# Reading a nanobody interface with a DUF4242 protein

The target is a bacterial DUF4242 domain-containing protein. Its site combines a helix rich in charged and polar side chains with neighbouring loops that offer hydrophobic and aromatic ones.

Target sequence: MKKYLIKREMPGISQTPQDKLEEAGKNSESVLVEMRSEGKGINQVQSYIAGDCIFCVYQADSTELIHEHGERSHFPVTEISEISDVVEHDTSGQ

Starting nanobody: EVQLVESGGRLVRTGGSLRLSCAASGLTSSNYAASWFRQAPGKEREVVADILMSGPSEWHADFVKGRFTISRDNAKNTVYLQMNSLKPEDTAVYYCARGRYFLPGAYDHWGQGTQVTVSS

In silico complex, binder last:
Amino acid sequence: MKKYLIKREMPGISQTPQDKLEEAGKNSESVLVEMRSEGKGINQVQSYIAGDCIFCVYQADSTELIHEHGERSHFPVTEISEISDVVEHDTSGQ
Amino acid sequence: EVQLVESGGRLVRTGGSLRLSCAASGLTSSNYAASWFRQAPGKEREVVADILMSGPSEWHADFVKGRFTISRDNAKNTVYLQMNSLKPEDTAVYYCARGRYFLPGAYDHWGQGTQVTVSS
């Protein structure tokens, strides 16, 4: 299953109360559960709220599933990029 | 043309109750979030409650939890705000709004507002 970076432009998102973010996350996950019960391969991995955007990492069998999730859960899908690699610097030096 | 019309705002005593209504016309889909906002004199507009028109999700601001309840009737394309245990600080113009997303973002449509005044 490929990994994707999803940009969601949502002006004001960084000022959203934490309990509203949690409720939105429950809605998003309930849609993913329904999609998986329909035989669709899609999982949320992690989401970052930064500035006026949410950046999500998802695993999915296709980008069409990412768009379907966005429509069913009422989240924008501004950009989708396939994640080819993860690079970390070795920070164990002095 | 989409129109949102609020109604039900009036003068009530502290401890009283009101129900506000927001009827929508001209919408082609119920795939919207609906919100109640309020604006008191000299203050910024603030969100009171949100609801998805197509799902079970709803949210209420902490300052109204346990007192206000958002609800919907999709057959009438109408959103309600039941306000109980009203306080003078609830005095404001209340607006309904519709947007595509449950989380903050652009709101596509706004009503004209309805005045709620809570007397001591």
């Amino acid at each position: 299953m490929k990994k994707y970076l999803i940009k969601r432009e949502m002006p004001g998102i960084s000022q959203t109360p934490q309990d509203k973010l949690e409720e939105a996350g429950k809605n998003s996950e309930s849609v993913l559960v329904e999609m998986r019960s329909e035989g669709k391969g899609i999982n949320q991995v992690q989401s970052y709220i930064a500035g006026d955007c949410i950046f999500c990492v998802y695993q999915a069998d296709s980008t069409e599933l990412i768009h379907e999730h966005g429509e069913r859960s009422h989240f924008p899908v501004t950009e989708i990029s396939e994640i080819s690699d993860v690079v970390e610097h070795d920070t164990s030096g002095q | 043309e989409v129109q949102l019309v609020e109604s039900g705002g009036r003068l009530v005593r502290t401890g009283g109750s009101l129900r506000l209504s927001c009827a929508a016309s001209g919408l082609t889909s119920s795939n919207y979030a609906a919100s109640w906002f309020r604006q008191a004199p000299g203050k910024e507009r603030e969100v009171v409650a949100d609801i998805l028109m197509s799902g079970p999700s709803e949210w209420h601001a902490d300052f109204v939890k346990g007192r206000f309840t958002i609800s919907r009737d999709n057959a009438k394309n109408t959103v309600y705000l039941q306000m109980n245990s009203l306080k003078p600080e609830d005095t404001a113009v209340y607006y309904c709004a519709r947007g595509r997303y449950f989380l903050p973002g652009a709101y596509d449509h706004w009503g004209q507002g309805t005045q709620v005044t809570v007397s001591s």

Numbering is sequential along each chain and follows no antibody scheme. All structures and binding effects here are computed, not measured, and may be mistaken. Each mutant is compared with the parent sequence, meaning the best design so far, and its edits carry forward only if it does better.

## CDR2 and CDR3 around target Lys20 and His74

Problem: Binder Asp50 packs against target Lys20 and forms a salt bridge with it. Asp50→Lys would impair recognition. True?

Solution: True, predicted recognition is far worse. No reliable pose emerges, but replacing an attraction with repulsion between lysines is a likely cause.

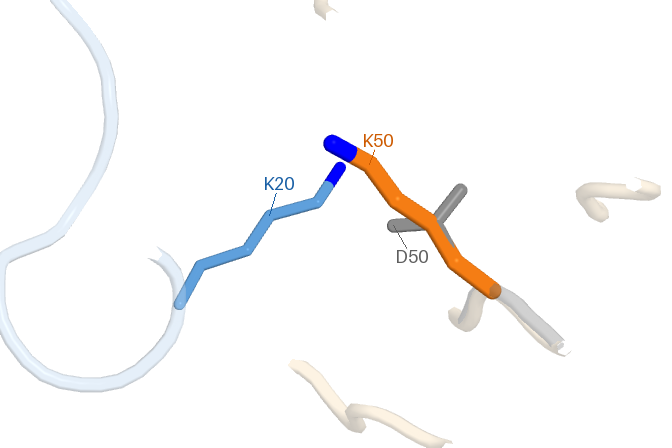
Asp50→Lys is laid onto the parent's pose beside target Lys20, with the old side chain gray, the new one orange and the target blue. The close-ups each come from a single predicted structure, whose polar contacts are dashed; the discussion ignores those that don't recur across predictions.

Problem: Binder Leu103 nestles among target Met10, Ile13, Lys20, Leu21, Ala24 and Phe75. Would you say Leu103→Phe binds more tightly or more loosely?

Solution: More loosely, by prediction. The pose is uncertain; a rigid ring may fit this largely hydrophobic pocket less well than leucine.

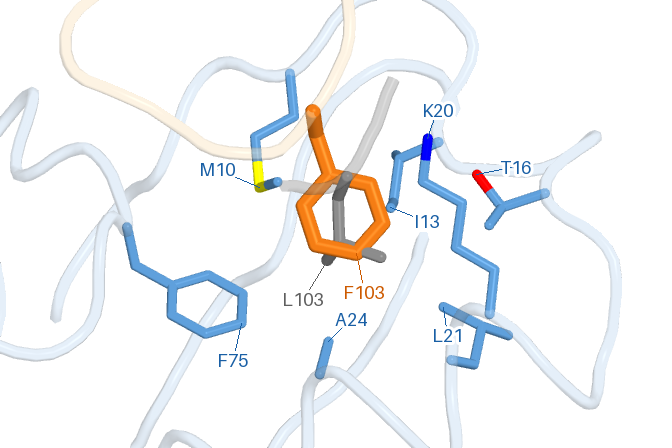
Leu103→Phe is shown with target Met10, Ile13, Leu21 and Phe75.

Problem: Binder Ser54 hydrogen-bonds to target His74. Tell me whether Ser54→Leu gains or loses affinity.

Solution: It loses a great deal of predicted affinity. The mutant cannot be placed confidently, but leucine's side chain cannot hydrogen-bond and probably adds unwelcome bulk.

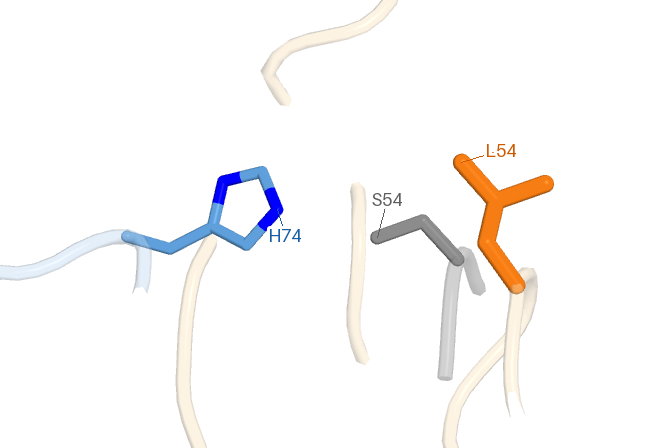
Ser54→Leu is shown beside target His74.

Problem: Binder Phe102 rests on target Lys20, Glu23 and Ala24, with a backbone hydrogen bond to Lys20. What happens with Phe102→His?

Solution: Binding is expected to deteriorate. Without a dependable pose, we can only infer that a smaller, more polar ring covers this helix less well.

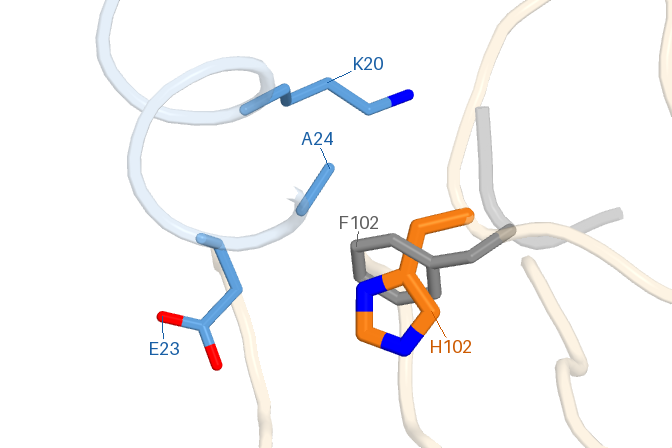
Phe102→His appears with target Lys20, Glu23 and Ala24.

Problem: Binder Asp50 pairs with target Lys20, Phe102 covers the helix and Leu103 fills the pocket. Does Asp50→Glu/Phe102→Leu/Leu103→Trp enhance binding?

Solution: No, it reduces predicted binding, and no convincing pose results. Tryptophan may crowd the pocket, but any of these edits could be responsible.

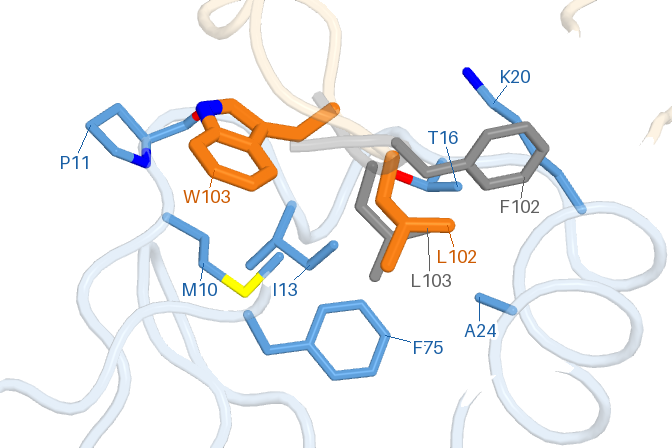
Leu103→Trp/Phe102→Leu appears with target Met10, Ile13, Lys20, Ala24 and Phe75.

Problem: Binder Ser57 grazes target Glu23 and Asn27. Trp59 lies against target Pro17, Asp19 and Lys20, hydrogen-bonding to Asp19, and Phe102 covers the helix. Ser57→Asp/Trp59→Tyr/Phe102→Arg would impair recognition. True?

Solution: True, and severely in the prediction. The pose is unresolved. Losing aromatic surface while adding charges could be costly, though the effects cannot be separated.

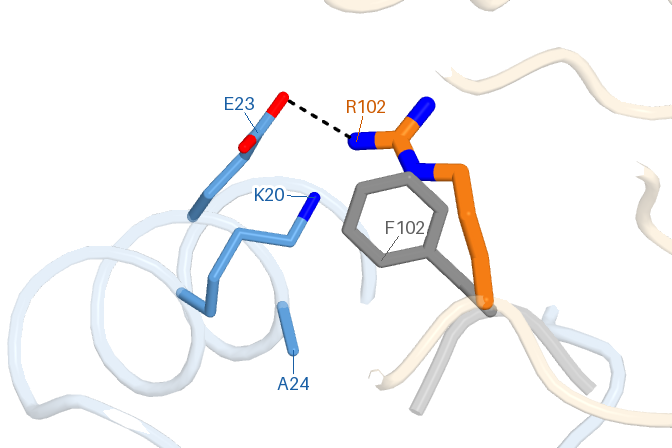
Phe102→Arg is shown with target Lys20, Glu23 and Ala24.

## CDR3 and the target's loops

Problem: Binder Tyr101 lies against target His74, Phe75 and Pro76. Could you tell me whether Tyr101→Leu binds more tightly or more loosely?

Solution: More loosely, the calculation says. It gives no trustworthy pose, but a broad ring plausibly covers this loop better than a branched side chain.

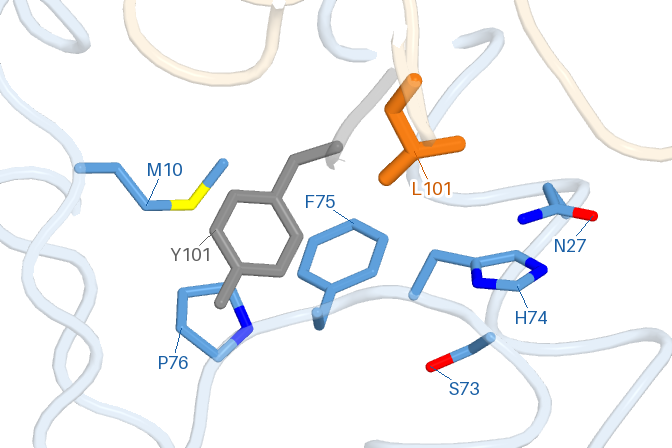
Tyr101→Leu appears with target His74, Phe75 and Pro76.

Problem: Binder Pro104 packs against target Thr16. Tell me whether Pro104→Ala gains or loses affinity.

Solution: It gains predicted affinity, and Ala104 enters the parent sequence. Alanine only brushes target Met10 and Pro11, while binder Tyr32 replaces Asn31 against target His74. These contacts hardly explain the gain; perhaps removing proline lets CDR3 settle more comfortably.

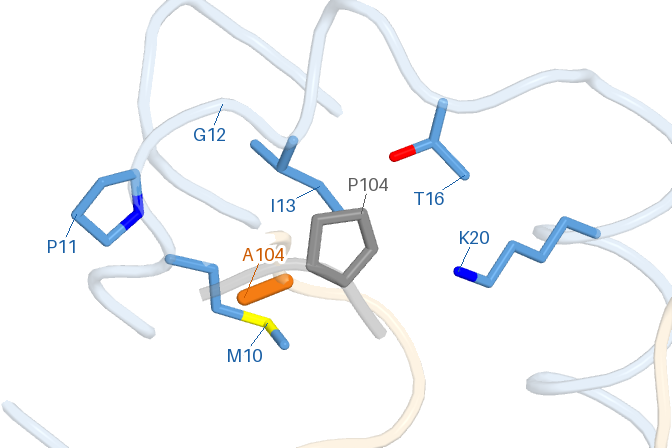
Pro104→Ala is shown with target Met10, Pro11 and Thr16.

Problem: Binder Phe102 covers the helix, Leu103 occupies the pocket and Tyr107 grazes target Lys20. What happens with Phe102→Met/Leu103→Trp/Tyr107→Asp?

Solution: Modelled binding deteriorates. Met102 keeps the backbone bond to target Lys20 but loses the helix packing. Trp103 reaches target Glu23 and Asn27 while leaving Ile13, Lys20 and Leu21, and Asp107 finds no steady partner. Poorer hydrophobic fit is a plausible shared cause.

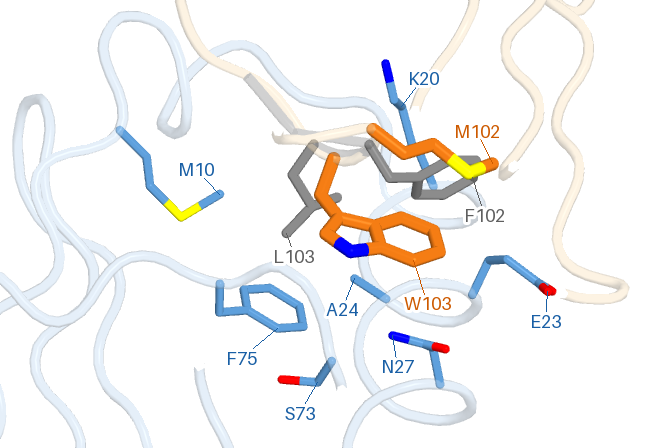
Leu103→Trp/Phe102→Met appears with target Met10, Lys20, Glu23, Asn27 and Phe75.

## The helix face and its borders

Problem: Binder Ser57 now packs against target Glu23. Does Ser57→Thr enhance binding?

Solution: No, predicted binding is about the same, so serine stays. Threonine also meets Glu23, while binder Phe102 loses its packing there and Tyr101 leaves target Met10. The extra methyl apparently brings no net benefit in this setting.

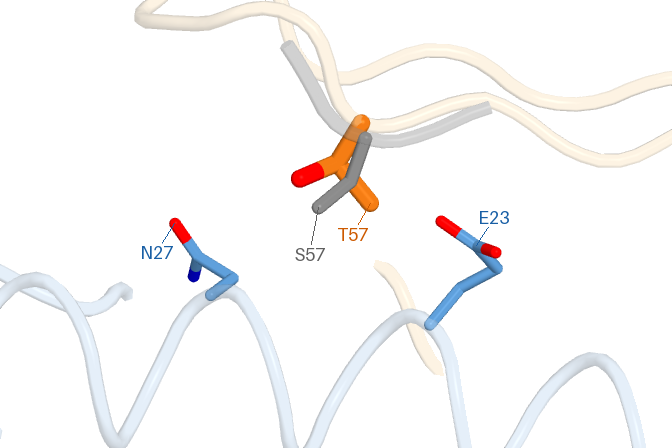
Ser57→Thr is shown with target Glu23 and Asn27.

Problem: Binder Tyr32 touches target His74, Trp59 covers target Pro17, Asp19 and Lys20, and Gly105 skims target Pro11. Tyr32→Asn/Trp59→Phe/Gly105→Tyr would impair recognition. True?

Solution: True, computed recognition falls sharply, with no reliable pose. Phenylalanine cannot supply tryptophan's hydrogen bond to Asp19, but losing the ring at 32 or crowding 105 might matter as much.

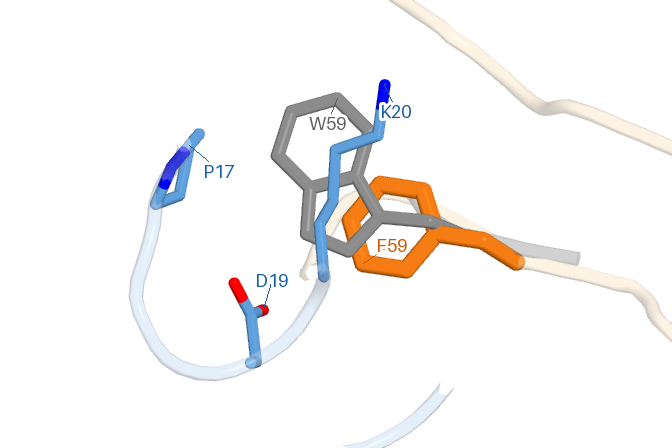
Trp59→Phe appears with target Pro17, Asp19 and Lys20.

Problem: Binder Gly55 has no steady contact, Glu58 grazes target Glu23, and Phe102 rests on target Lys20, Glu23 and Ala24. Would you expect Gly55→Arg/Glu58→Ile/Phe102→Trp to bind more tightly or more loosely?

Solution: More tightly, by prediction, and all three edits join the parent sequence. Arg55 hydrogen-bonds to target Asn27 and Ser30, packs against Val31 and forms a salt bridge with Glu34. Ile58 only grazes target Glu23. Trp102 covers target Glu23, Ala24 and Asn27, and its backbone hydrogen-bonds to that of His74.

Elsewhere, binder Ser57 gains a hydrogen bond to target Asn27, and Arg100 a backbone hydrogen bond to His74. Binder Tyr32 and Ser54 lose their hold on that histidine, and Asp50 its packing against target Lys20. Wider coverage of the helix probably outweighs these losses, though no single edit can take the credit.

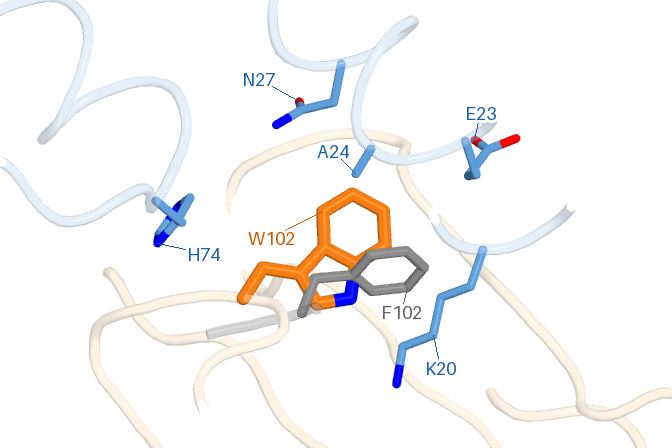
Phe102→Trp is shown with target Lys20, Glu23, Ala24, Asn27 and His74.

Problem: Binder Asn31 and Arg100 now hydrogen-bond to target His74, while Arg55 spans target Asn27 to Glu34. Tell me whether Asn31→Thr/Arg55→Ser/Arg100→His gains or loses affinity.

Solution: It loses predicted affinity heavily, and its placement is uncertain. Serine lacks the reach and charge to pair with Glu34, which may compound disturbances around His74.

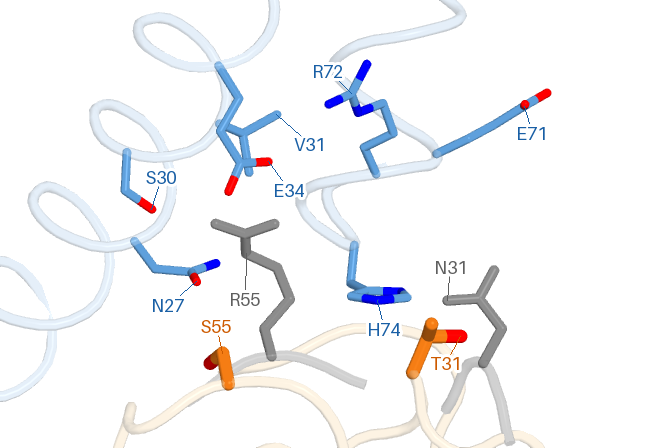
Arg55→Ser/Asn31→Thr appears with target Asn27, Ser30, Val31, Glu34 and His74.

Problem: Binder Ser57 now packs against target Asn27 and hydrogen-bonds to it. Does Ser57→Thr enhance binding in this parent sequence?

Solution: Yes, it enhances predicted binding and is kept. Thr57 preserves those contacts, binder Tyr101 gains packing against target Glu71, and Trp102 exchanges target Asn27 for Lys20 and Phe75. The same edit was neutral earlier, so its value seems to depend on how the surrounding loops sit.

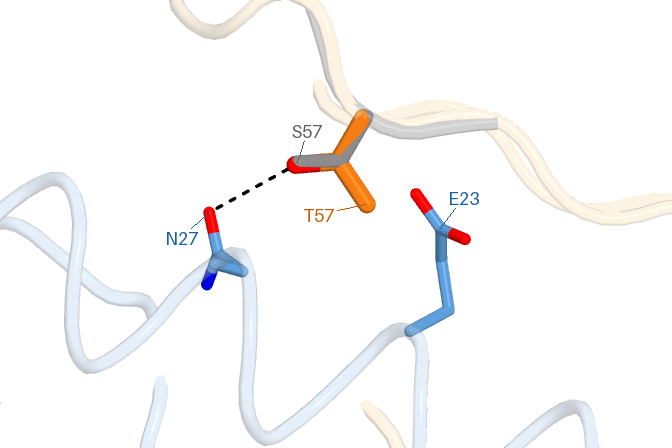
Ser57→Thr appears beside target Glu23 and Asn27.

## Around target Glu71 and His74

Problem: Binder Asn31 brushes target His74, and Arg100 and Trp102 make backbone hydrogen bonds with it. Trp102 also covers target Lys20, Glu23, Ala24 and Phe75. Does Asn31→Leu/Arg100→His/Trp102→Leu enhance binding?

Solution: No, it greatly reduces computed binding. Leu31 has no steady contact, His100 merely grazes His74, and Leu102 keeps its backbone bond but leaves Lys20 and Glu23 for Asn27. Binder Tyr101 also loses its hydrogen bond and packing with target Glu71. The losses probably add up.

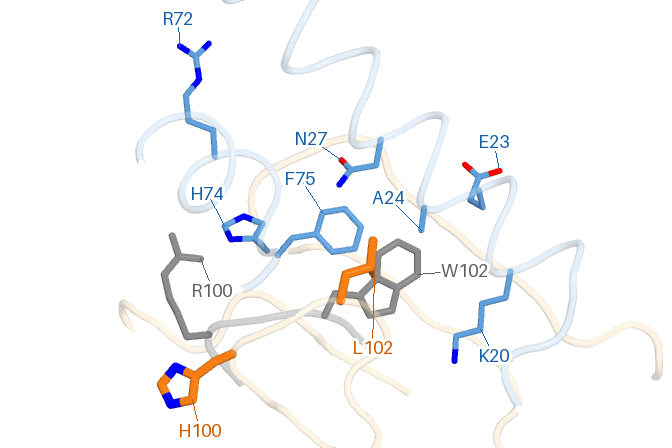
Trp102→Leu/Arg100→His is shown with target Lys20, Glu23, Ala24, His74 and Phe75.

Problem: Binder Arg100 has a backbone hydrogen bond with target His74. Arg100→Lys would impair recognition. True?

Solution: Not true; predicted recognition stays about level, and arginine remains. Lys100 keeps the bond and forms a salt bridge with target Glu71, while binder Tyr101 loses packing there. Either long, positive side chain appears acceptable.

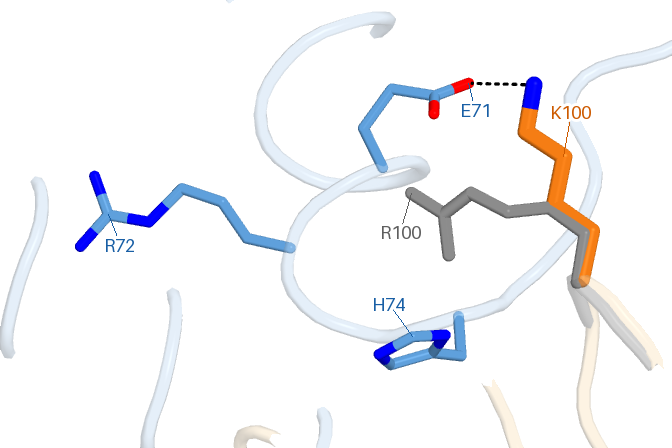
Arg100→Lys appears with target Glu71, Arg72 and His74.

Problem: Binder Trp59 hydrogen-bonds to target Asp19 and packs against it and Lys20. Arg100 bonds to target His74, and Gly105 skims target Pro11. Would you say Trp59→Tyr/Arg100→Tyr/Gly105→Pro binds more tightly or more loosely?

Solution: Far more loosely, in the prediction. Tyr59 retains tryptophan's contacts and Pro105 packs against target Pro11 and Gly12. However, Tyr100 loses the His74 bond and binder Tyr101 lets go of target Glu71. Added packing apparently cannot compensate, though the responsible edit is not isolated.

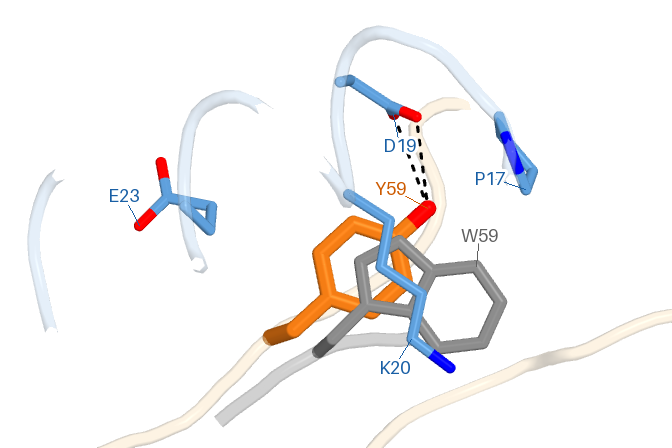
Trp59→Tyr is shown with target Pro17, Asp19, Lys20 and Glu23.

Problem: Binder Ser30 has no lasting target contact. Tell me whether Ser30→Asn gains or loses affinity.

Solution: Neither; expected affinity is essentially unchanged, and serine stays. Asparagine finds no steady partner either, which probably explains the indifference.

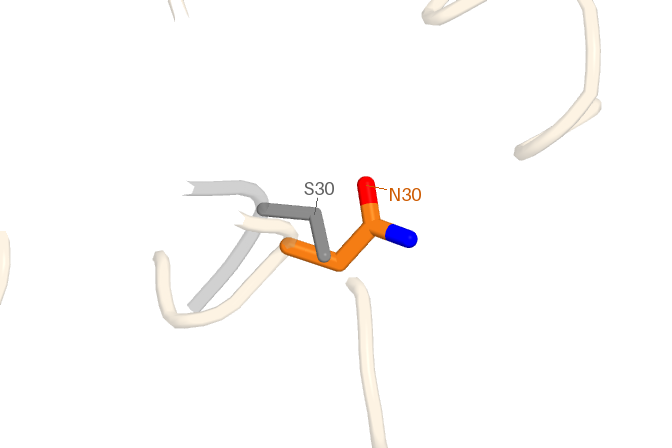
Ser30→Asn is shown with no target residue near enough to draw.

Problem: Binder Leu52 packs against target His74, which Ala33 and Ser54 only brush. What happens with Ala33→Val/Leu52→Ile/Ser54→Asp?

Solution: Binding is predicted to improve, and the edits are kept. Val33 still brushes His74, Ile52 maintains the packing and Asp54 hydrogen-bonds to it. A small hydrogen-bond acceptor plausibly suits this histidine, consistent with leucine's poor showing at 54, but the other edits may contribute.

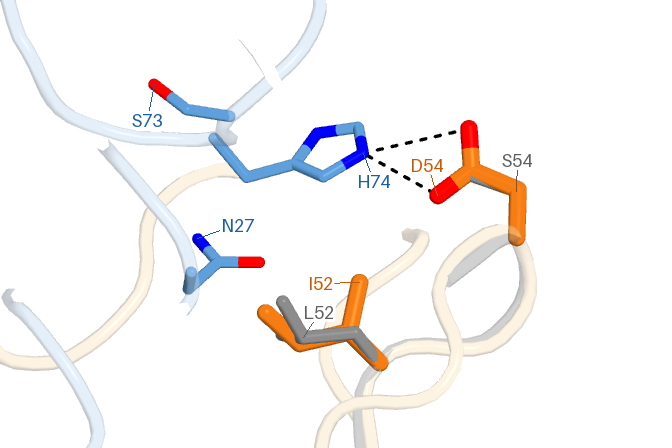
Leu52→Ile/Ser54→Asp appears with target Asn27, Ser73 and His74.

## The whole interface

The best design carries Ala33→Val/Leu52→Ile/Ser54→Asp/Gly55→Arg/Ser57→Thr/Glu58→Ile/Phe102→Trp/Pro104→Ala and is predicted to bind far better than the starting nanobody.

Final sequence: EVQLVESGGRLVRTGGSLRLSCAASGLTSSNYVASWFRQAPGKEREVVADIIMDRPTIWHADFVKGRFTISRDNAKNTVYLQMNSLKPEDTAVYYCARGRYWLAGAYDHWGQGTQVTVSS

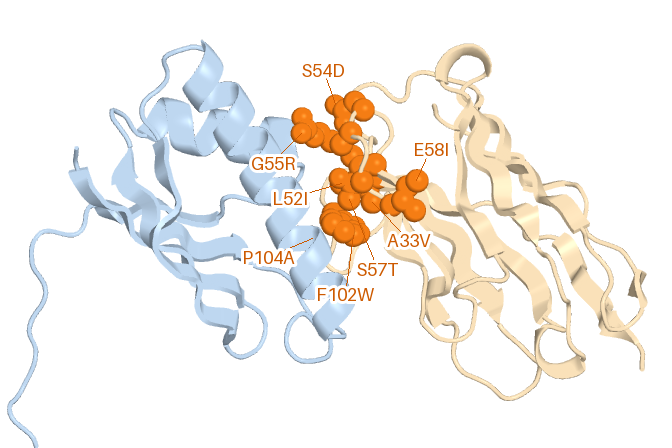
The final complex shows the target in pale blue and the binder in pale orange, with side chains that differ from the start as orange spheres.

What does this target want? In the binder's CDR3, the predictions favor a hydrophobic core: Tyr101 against target His74, Phe75 and Pro76, a large aromatic at 102 between the helix and Phe75, and Leu103 beside target Met10 and Ile13. Flanking it, they favor arginine or lysine at 100 near target Glu71, and alanine over proline at 104.

Around that core, the favored design matches the target's polar groups. Binder Asp50 pairs with target Lys20, Arg55 with Glu34, Thr57 with Asn27, and Trp59 and Lys65 with Asp19, while binder Ile52 and Asp54 meet target His74. Support for Ile52, Asp54, Arg55 and Trp102 comes from combined edits, so their individual worth is less certain.

The predictions argue against a positive charge at binder position 50, a bulky hydrophobic residue at 54, leucine at 101, smaller or more polar side chains at 102, and aromatic rings at 103.